The antibody covered a patch of strands and loops on a polymer-forming cytoskeletal protein from Alphaproteobacteria. This surface was largely polar, with aspartates and asparagines lying near an arginine, an isoleucine and a tyrosine.

Target sequence: MSEITYISKEVSVEGVLEADDLKVVVAGSFSGNINANEVILEEGSRFDGEVDARIIVIEGELKGKVKSYQLKVSETARVDGELQTNSIEVASGAEIAGSISRVS

Starting antibody Fv: VH: EVQLQQSGPELVRPGASMKISCKASGYSLPYTRFNWVKQSHGKNLEWIGLIREKNGKPSYNQKFKGKATLTVDKSSSTAYMELLSLTSEDSAVYYCARQNYDNYKPDVELYWGQGTTLTVSS VL: QAVVTQESALTTSPGETVTLTCRSSTGAIDELSILNWVQEKPDHLFTGLIGGVSKRVPGVPARFSGSLIGDKAALTITGAQTEDEAIYFCALRYGSHWVFGGGTKLTVL

A model of the two together, with the target as the first chain:
């Protein structure tokens, strides 16, 4: 059983979330930094800041920086920023503005 | 290359406490952690917990809460495990196992210490 | 309460190919799973073999390979050697917790 930190749709959080071995799901709004094993930004979510996780799935809006091993950008995603990852999957319909670089 | 050196074997009395050290050489990454593992008679391995080198924050297996206390000295890259209120059931070989880890570089390998034999005499 | 299941014992012969498996009670093991294959030889000598599904630790002989077979992780020894006689553990990480399998005793006759 994996532990999940869920930030619900009506919630706005500002700060630092250190959950380095856990799964974080953001349905609401988050401004700041997230560190986790897996982060899912659900459709309708808004994230502004820096997310650092092994696995990141973006279905909502992200502005800022991403650092990951694996990044999935879903068809509903709207991303503006710097994406640094080892591998990336971008679905048809996703919008990305900014840069994508591979981690060496 | 990461090398781990654990403190030597211990013989202790029931009810005592003891502390095992695990010193690492080599580089560290942002998410480096030391895991502690108990090997009981036979071949069973149980994860006791981990200590994060960066911030000294531990995570414990619920079974070992109250039995084990984990700390780390970041400056010397040395992890410690203190075992409390020892009984014969605590007699085992204890290992540290280090992950040198970063989220975007999946070096998820465990580097093992040589083990520390603990004998709790009756 | 995750449980990691491995074969308790397997026997092979020098030159043969043998496959050890590792199953998680919580679901399928996939390419994103955090797992390790570890070899234990006499005098409690633990050596990491595979990190993740298939990443061979530097210095580990090429005859050791990791893969997925259905829902399970697999460790394959292609052309087993007599020195490969050992206990092989699979460890899976769930959140911050590592769970070890019971280990597979491999005998090479």
């Amino acid at each position: 059983m994996s532990e999940i930190t869920y930030i619900s749709k009506e919630v706005s959080v500002e700060g630092v979330l250190e959950a380095d071995d856990l799964k974080v799901v953001v349905a609401g709004s988050f401004s700041g930094n997230i560190n986790a094993n897996e982060v899912i930004l659900e459709e309708g979510s808004r994230f502004d800041g820096e997310v650092d996780a092994r696995i990141i799935v973006i279905e909502g809006e992200l502005k800022g920086k991403v650092k990951s091993y694996q990044l999935k950008v879903s068809e509903t995603a709207r991303v503006d920023g710097e994406l640094q990852t080892n591998s990336i999957e971008v679905a048809s319909g996703a919008e990305i503005a900014g840069s994508i670089s591979r981690v060496s | 290359e990461v090398q781990l050196q654990q403190s030597g074997p211990e013989l202790v009395r029931p009810g005592a406490s003891m502390k095992i050290s695990c010193k690492a050489s080599g580089y560290s990454l942002p998410y480096t952690r030391f895991n502690w593992v108990k090997q009981s008679h036979g071949k069973n391995l149980e994860w006791i917990g981990l200590i994060r080198e960066k911030n000294g924050k531990p995570s414990y297996n619920q079974k070992f809460k109250g039995k084990a206390t984990l700390t780390v000295d970041k400056s010397s890259s040395t992890a410690y495990m203190e075992l409390l209120s020892l009984t014969s059931e605590d007699s085992a070989v204890y290992y540290c196992a280090r992950q040198n880890y970063d989220n975007y570089k999946p070096d998820v390998e465990l580097y093992w210490g040589q083990g520390t034999t603990l004998t709790v005499s009756s | 309460q995750a449980v990691v299941t491995q074969e308790s014992a397997l026997t092979t012969s020098p030159g043969e190919t043998v496959t050890l498996t590792c199953r998680s009670s919580t679901g399928a093991i996939d390419e994103l799973s955090i797992l390790n294959w570890v070899q234990e030889k006499p005098d409690h000598l633990f050596t990491g073999l595979i990190g993740g599904v298939s990443k061979r630790v530097p210095g580990v002989p090429a005859r050791f390979s990791g893969s997925l077979i259905g829902d399970k992780a697999a460790l394959t020894i292609t052309g087993a050697q007599t020195e490969d006689e050992a206990i092989y553990f699979c460890a899976l990480r769930y959140g911050s917790h590592w769970v070890f399998g019971g280990g597979t005793k491999l005998t090479v006759l």

All structures, and every judgment about a change in binding, were computed rather than measured. Binder residues carry the prefix H: (heavy chain) or L: (light chain) and are numbered sequentially along each chain; residues without a prefix belong to the target. Each design was built from, and compared with, the best one so far, called the baseline.

## Design 1: H:Y101T + L:G95H

H:Tyr101 in CDR-H3 had no stable contact with the target, and L:Gly95 in CDR-L3 only grazed Asp21. The pair of mutations was predicted to be unfavorable for binding. The variant could not be placed reliably on the target, so its contacts offered no explanation. The original residues may have helped shape their loops.

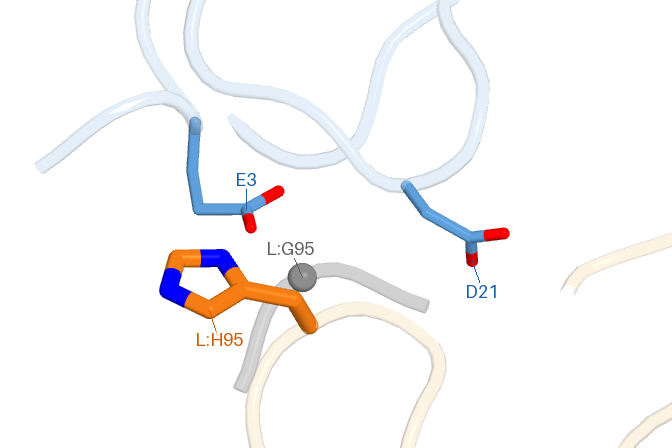
L:G95H near target Glu3 and Asp21, with the old residue in gray, the new side chain in orange and target residues in blue. Throughout, dashed lines are the polar contacts of just the one model drawn; some don't hold up in repeat predictions, and the text doesn't count them.

## Design 2: H:N103S + L:L32W

H:Asn103 in CDR-H3 hydrogen-bonded to Asn35 and Asp52 and rested against Ala53 and Arg54. L:Leu32 in CDR-L1 touched Ile55 and bonded to Arg54 through its own backbone. The modelled binder fell far short of the baseline, with no dependable binding geometry. Serine may have been too short to keep the hydrogen bonds, or tryptophan too bulky beside Ile55.

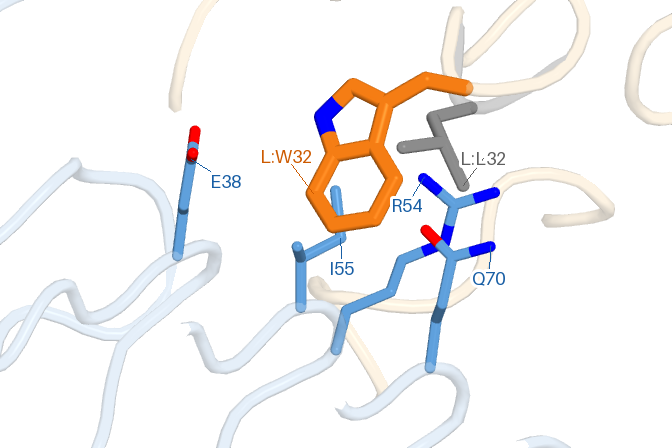
L:L32W, overlaid on the earlier design's pose, with target Glu38, Arg54, Ile55 and Gln70.

## Design 3: H:P106L + L:R93L

H:Pro106 in CDR-H3 lay against Tyr69, while L:Arg93 in CDR-L3 formed a salt bridge with Asp21. Checked in silico, the two leucines looked like a downgrade. The complex was uncertain, but purely hydrophobic side chains plausibly suited these polar surroundings poorly.

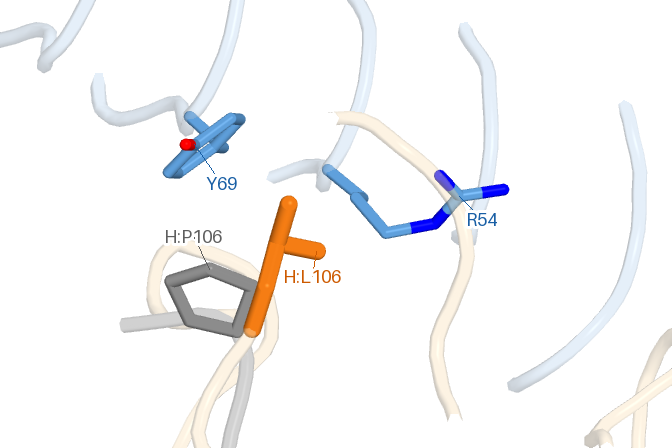
H:P106L beside target Arg54 and Tyr69.

## Design 4: H:R33Y + L:S96F

H:Arg33 in CDR-H1 formed salt bridges with Asp20 and Asp21, and L:Ser96 in CDR-L3 sat against Asp21. Against the baseline, this variant lost heavily on predicted affinity. No convincing pose emerged. Replacing a positive charge and a small hydroxyl group with aromatic rings probably left the aspartates crowded and short of partners.

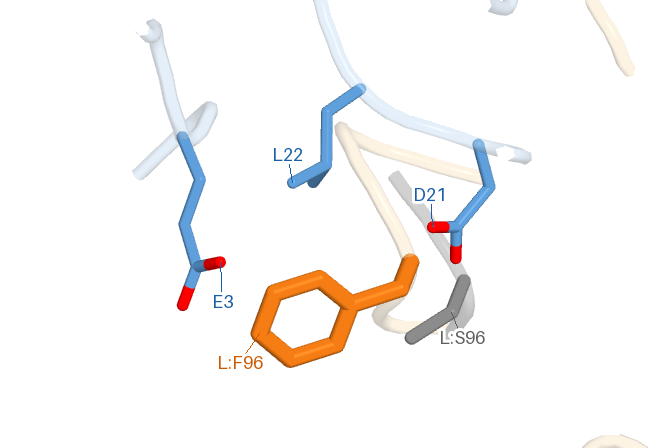
L:S96F with target Glu3, Asp21 and Leu22.

## Design 5: H:L50G + H:N103M

H:Leu50 in CDR-H2 made no lasting target contact, whereas H:Asn103 bonded to Asn35 and Asp52. The combination was computed to be unfavorable for binding, and its placement was unresolved. Methionine cannot reproduce an amide's hydrogen bonds, and glycine may have removed support within the antibody.

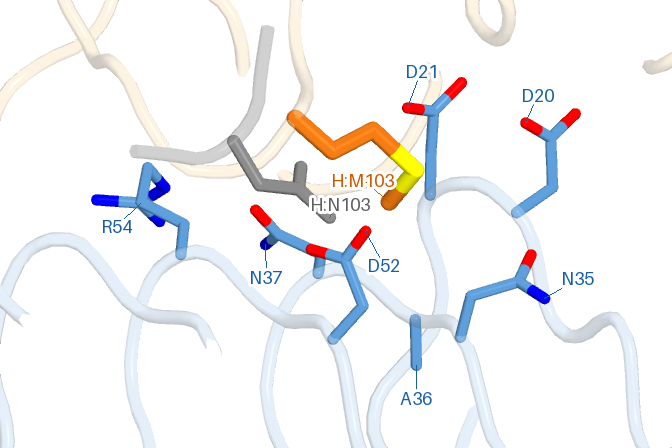
H:N103M among target residues including Asn35, Asp52 and Arg54.

## Design 6: H:N103R + H:P106N

These mutations replaced the asparagine that bonded to Asn35 and Asp52 and the proline that leaned on Tyr69. The binder was predicted to outperform the starting design and became the new baseline.

H:Arg103 still bonded to Asn35 and the Asp52 backbone and lay against Ala53 and Arg54. It added a salt bridge with Asp52 and a hydrogen bond to the Ala36 backbone. H:Asn106 kept the Tyr69 contact and bonded to Arg54. Nearby, H:Tyr104 gained packing and a hydrogen bond with Asp52, while H:Tyr31 lost its bond to Asp52 and its packing against Asn35.

Arginine's reach, charge and hydrogen-bond donors probably suited this cluster of oxygen atoms, although either mutation could have contributed to the gain.

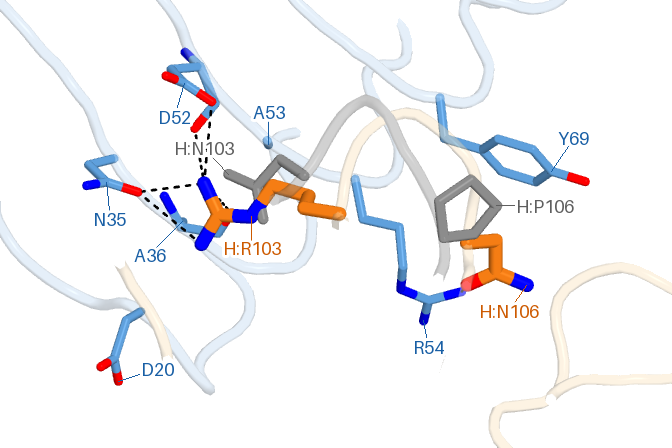
H:N103R + H:P106N with target residues including Asn35, Ala36, Asp52, Arg54 and Tyr69.

## Design 7: H:R52G + H:Y104G

H:Arg52 in CDR-H2 paired with the charges of Asp20 and Asp21. H:Tyr104 in CDR-H3 bonded to Asp52 and nestled against Lys67, Ser68 and Val103. In silico, the double glycine looked like a severe downgrade, and it lacked a trustworthy pose. Deleting both side chains presumably sacrificed charge pairing and broad aromatic packing while loosening the loops.

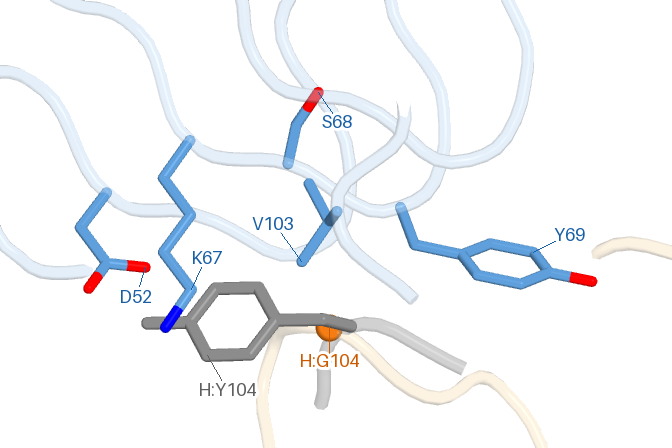
H:Y104G with target Asp52, Lys67, Ser68, Tyr69 and Val103.

## Design 8: H:N100D + H:N106P

H:Asn100 had no consistent target contact; H:Asn106, here returned to proline, touched Tyr69 and bonded to Arg54. The variant lost to the baseline on modelled affinity. Proline kept only the Tyr69 contact, and H:Asp100 found no target partner. H:Arg103 also lost its bonds to Asn35 and Ala36, suggesting that mutations elsewhere in the loop had disturbed its position.

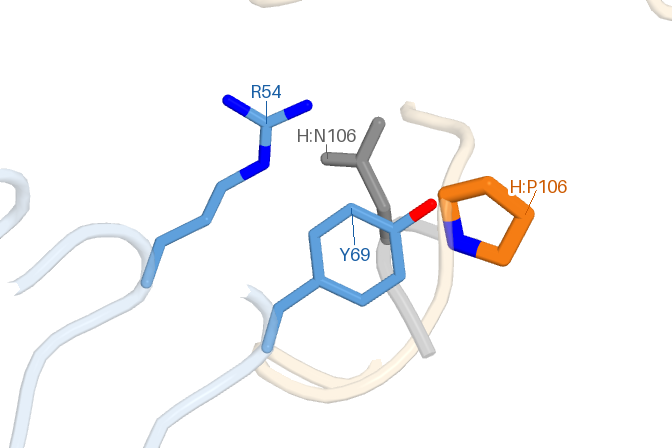
H:N106P next to target Arg54 and Tyr69.

## Design 9: L:I34T + L:S96Y

L:Ile34 in CDR-L1 pressed against Arg54, and L:Ser96 against Asp21. These mutations were predicted to be strongly unfavorable for binding. No reliable complex was obtained. As in design 4, a ring at L:96 may have crowded Asp21, though threonine could also have weakened the packing against Arg54.

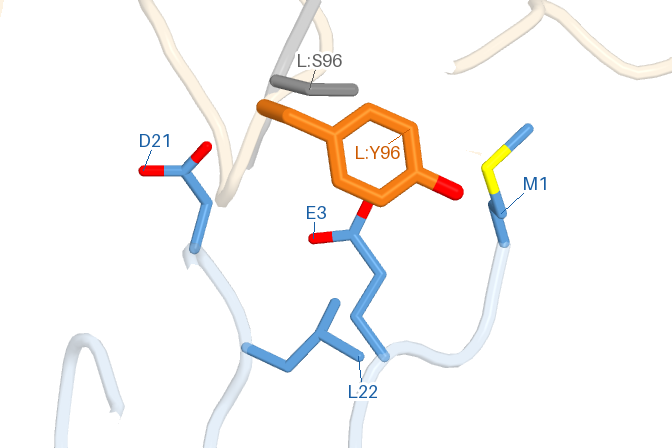
L:S96Y with target Met1, Glu3, Asp21 and Leu22.

## Design 10: H:Y31H + H:R103T

H:Tyr31 in CDR-H1 now only brushed Asn35, while H:Arg103 bonded to Asn35, Ala36 and Asp52. When assessed computationally, the binder underperformed the baseline.

H:Thr103 touched Asn35 and Asp52 and made a backbone-to-backbone bond with Arg54, but the salt bridge was gone. H:His31 made no stable contact, and H:Tyr104 lost its bond to Asp52. New contacts between H:Tyr101 and Asp20 apparently did not compensate for the reduced polar network.

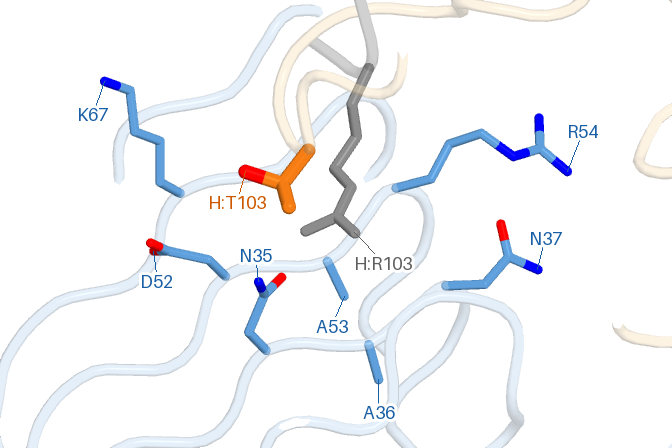
H:R103T among target residues including Asn35, Ala36, Asp52 and Arg54.

## Design 11: H:R103V + L:L32Y

H:Arg103 held the salt bridge to Asp52 and its neighboring hydrogen bonds. L:Leu32 contacted Ile55, Tyr69 and Gln70, with its backbone bonded to Arg54. Against the baseline, the variant lost by a wide margin on predicted affinity. Its contacts could not be established. A valine side chain offers neither charge nor hydrogen bonds, a likely cost, and tyrosine may have added to it.

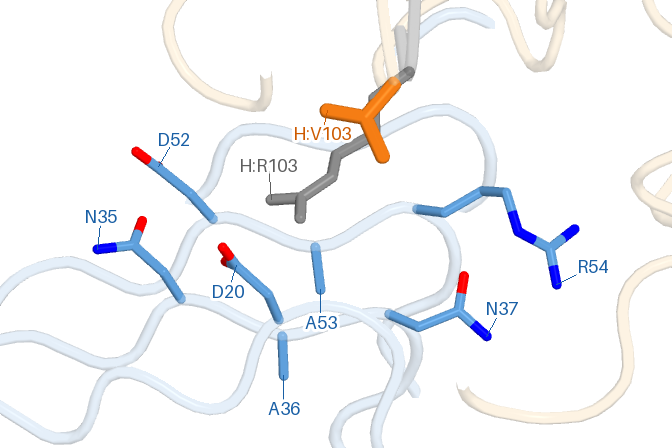
H:R103V among target residues including Asp20, Asn35, Asp52 and Arg54.

## Design 12: H:Y31M + L:L32Y

H:Tyr31 skimmed Asn35, and L:Leu32 lay across Ile55, Tyr69 and Gln70. Replacing them was computed to be unfavorable for binding.

L:Tyr32 kept the Arg54 bond and the Tyr69 and Gln70 contacts but no longer touched Ile55, hinting that leucine fitted better. H:Met31 had no steady partner, and H:Arg103 lost its bond to Asn35. The setback was milder than in design 11, consistent with a benefit from keeping H:Arg103.

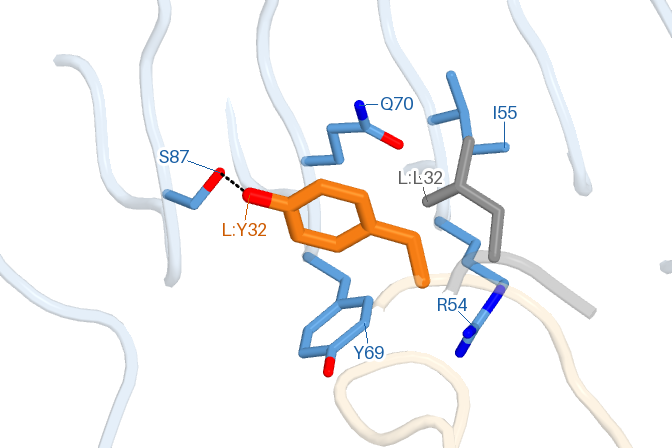
L:L32Y with target Arg54, Ile55, Tyr69, Gln70 and Ser87.

## Design 13: H:N106H + L:I34L

H:Asn106 bonded to Arg54 and touched Tyr69, while L:Ile34 rested on Arg54. Checked in silico, the pair looked like a wash, so design 6 remained the baseline. H:His106 kept only the Tyr69 contact, L:Leu34 still met Arg54, and H:Arg103 gained a salt bridge with Asp20. Both positions seemed to tolerate substitutes that preserved packing, although opposing effects could have cancelled.

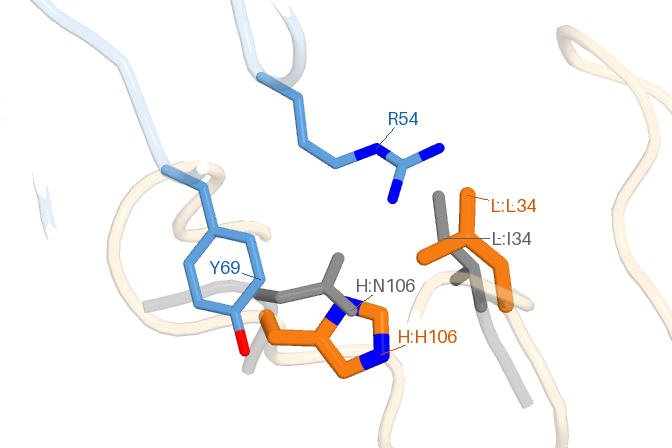
H:N106H + L:I34L beside target Arg54 and Tyr69.

## Design 14: H:D102N + L:V57M

Neither H:Asp102 in CDR-H3 nor L:Val57 in CDR-L2 had a stable target contact. The binder outperformed the baseline in the predictions, and both mutations were carried forward. The new residues did not engage the target either, so contacts did not explain the gain. Removing a negative charge may have eased the approach to the target's aspartates.

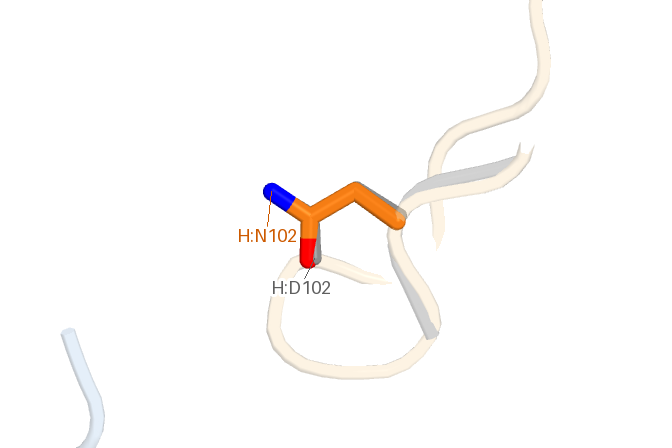
H:D102N, with no target residue close enough to be drawn.

## Design 15: H:Q99E + H:L110S

H:Gln99 and H:Leu110, both in CDR-H3, made no persistent contact with the target. In silico, the pair looked like an upgrade, and it joined the baseline.

Neither new side chain engaged the target. Elsewhere, the backbone of L:Glu31 gained a bond to Tyr69, while H:Asn106 lost its bond to Arg54 and L:Arg93 its salt bridge with Asp21. The loops may have settled differently, but the contacts gave no clear reason for the improvement.

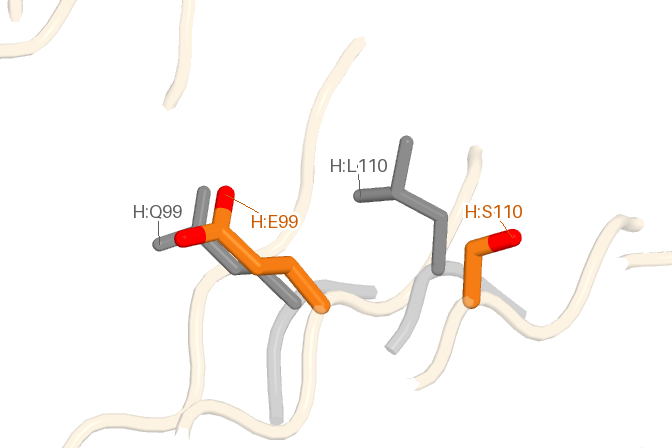
H:Q99E + H:L110S, with no target residue near enough to show.

## What the target asked of a binder

Design 15 was the best overall and was predicted to bind far better than the start. It carried H:Q99E + H:D102N + H:N103R + H:P106N + H:L110S + L:V57M.

Final sequence: VH: EVQLQQSGPELVRPGASMKISCKASGYSLPYTRFNWVKQSHGKNLEWIGLIREKNGKPSYNQKFKGKATLTVDKSSSTAYMELLSLTSEDSAVYYCARENYNRYKNDVESYWGQGTTLTVSS VL: QAVVTQESALTTSPGETVTLTCRSSTGAIDELSILNWVQEKPDHLFTGLIGGVSKRMPGVPARFSGSLIGDKAALTITGAQTEDEAIYFCALRYGSHWVFGGGTKLTVL

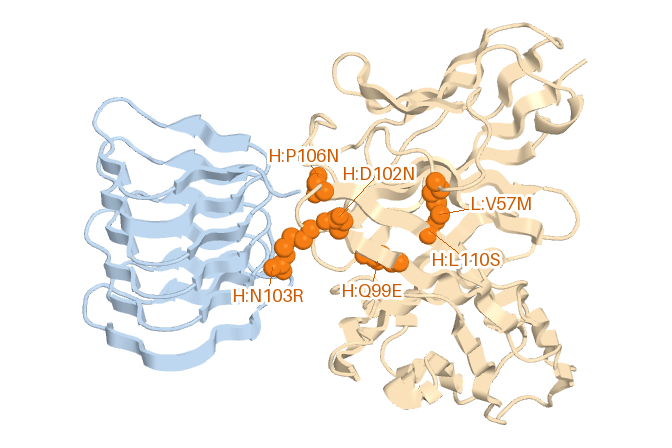
The whole final complex, with the target in pale blue, the binder in pale orange and side chains that differ from the start as orange spheres.

The predictions favored long, positive side chains facing the target's acidic residues. In the confidently modelled final interface, H:Arg33 and H:Arg52 paired with Asp21, and H:Lys54 with Glu18. H:Arg103 paired with Asp52 and bonded to Asn35 and the backbones of Asp20, Ala36 and Asp52.

Around these charges, the favored residues were a tyrosine at H:104 spanning Asp52, Lys67, Ser68 and Val103, aliphatic side chains at L:32 and L:34 against Ile55 and Arg54, and a small serine at L:96 beside Asp21. Asparagine or histidine at H:106 covered Tyr69. Mutations without direct target contacts could also help.

The predictions argued against aromatic rings at L:32 or L:96, short or hydrophobic replacements at H:103, and removing the side chains of H:Arg33, H:Arg52 or H:Tyr104. Because mutations always came in pairs, each of these single-position preferences remained an inference.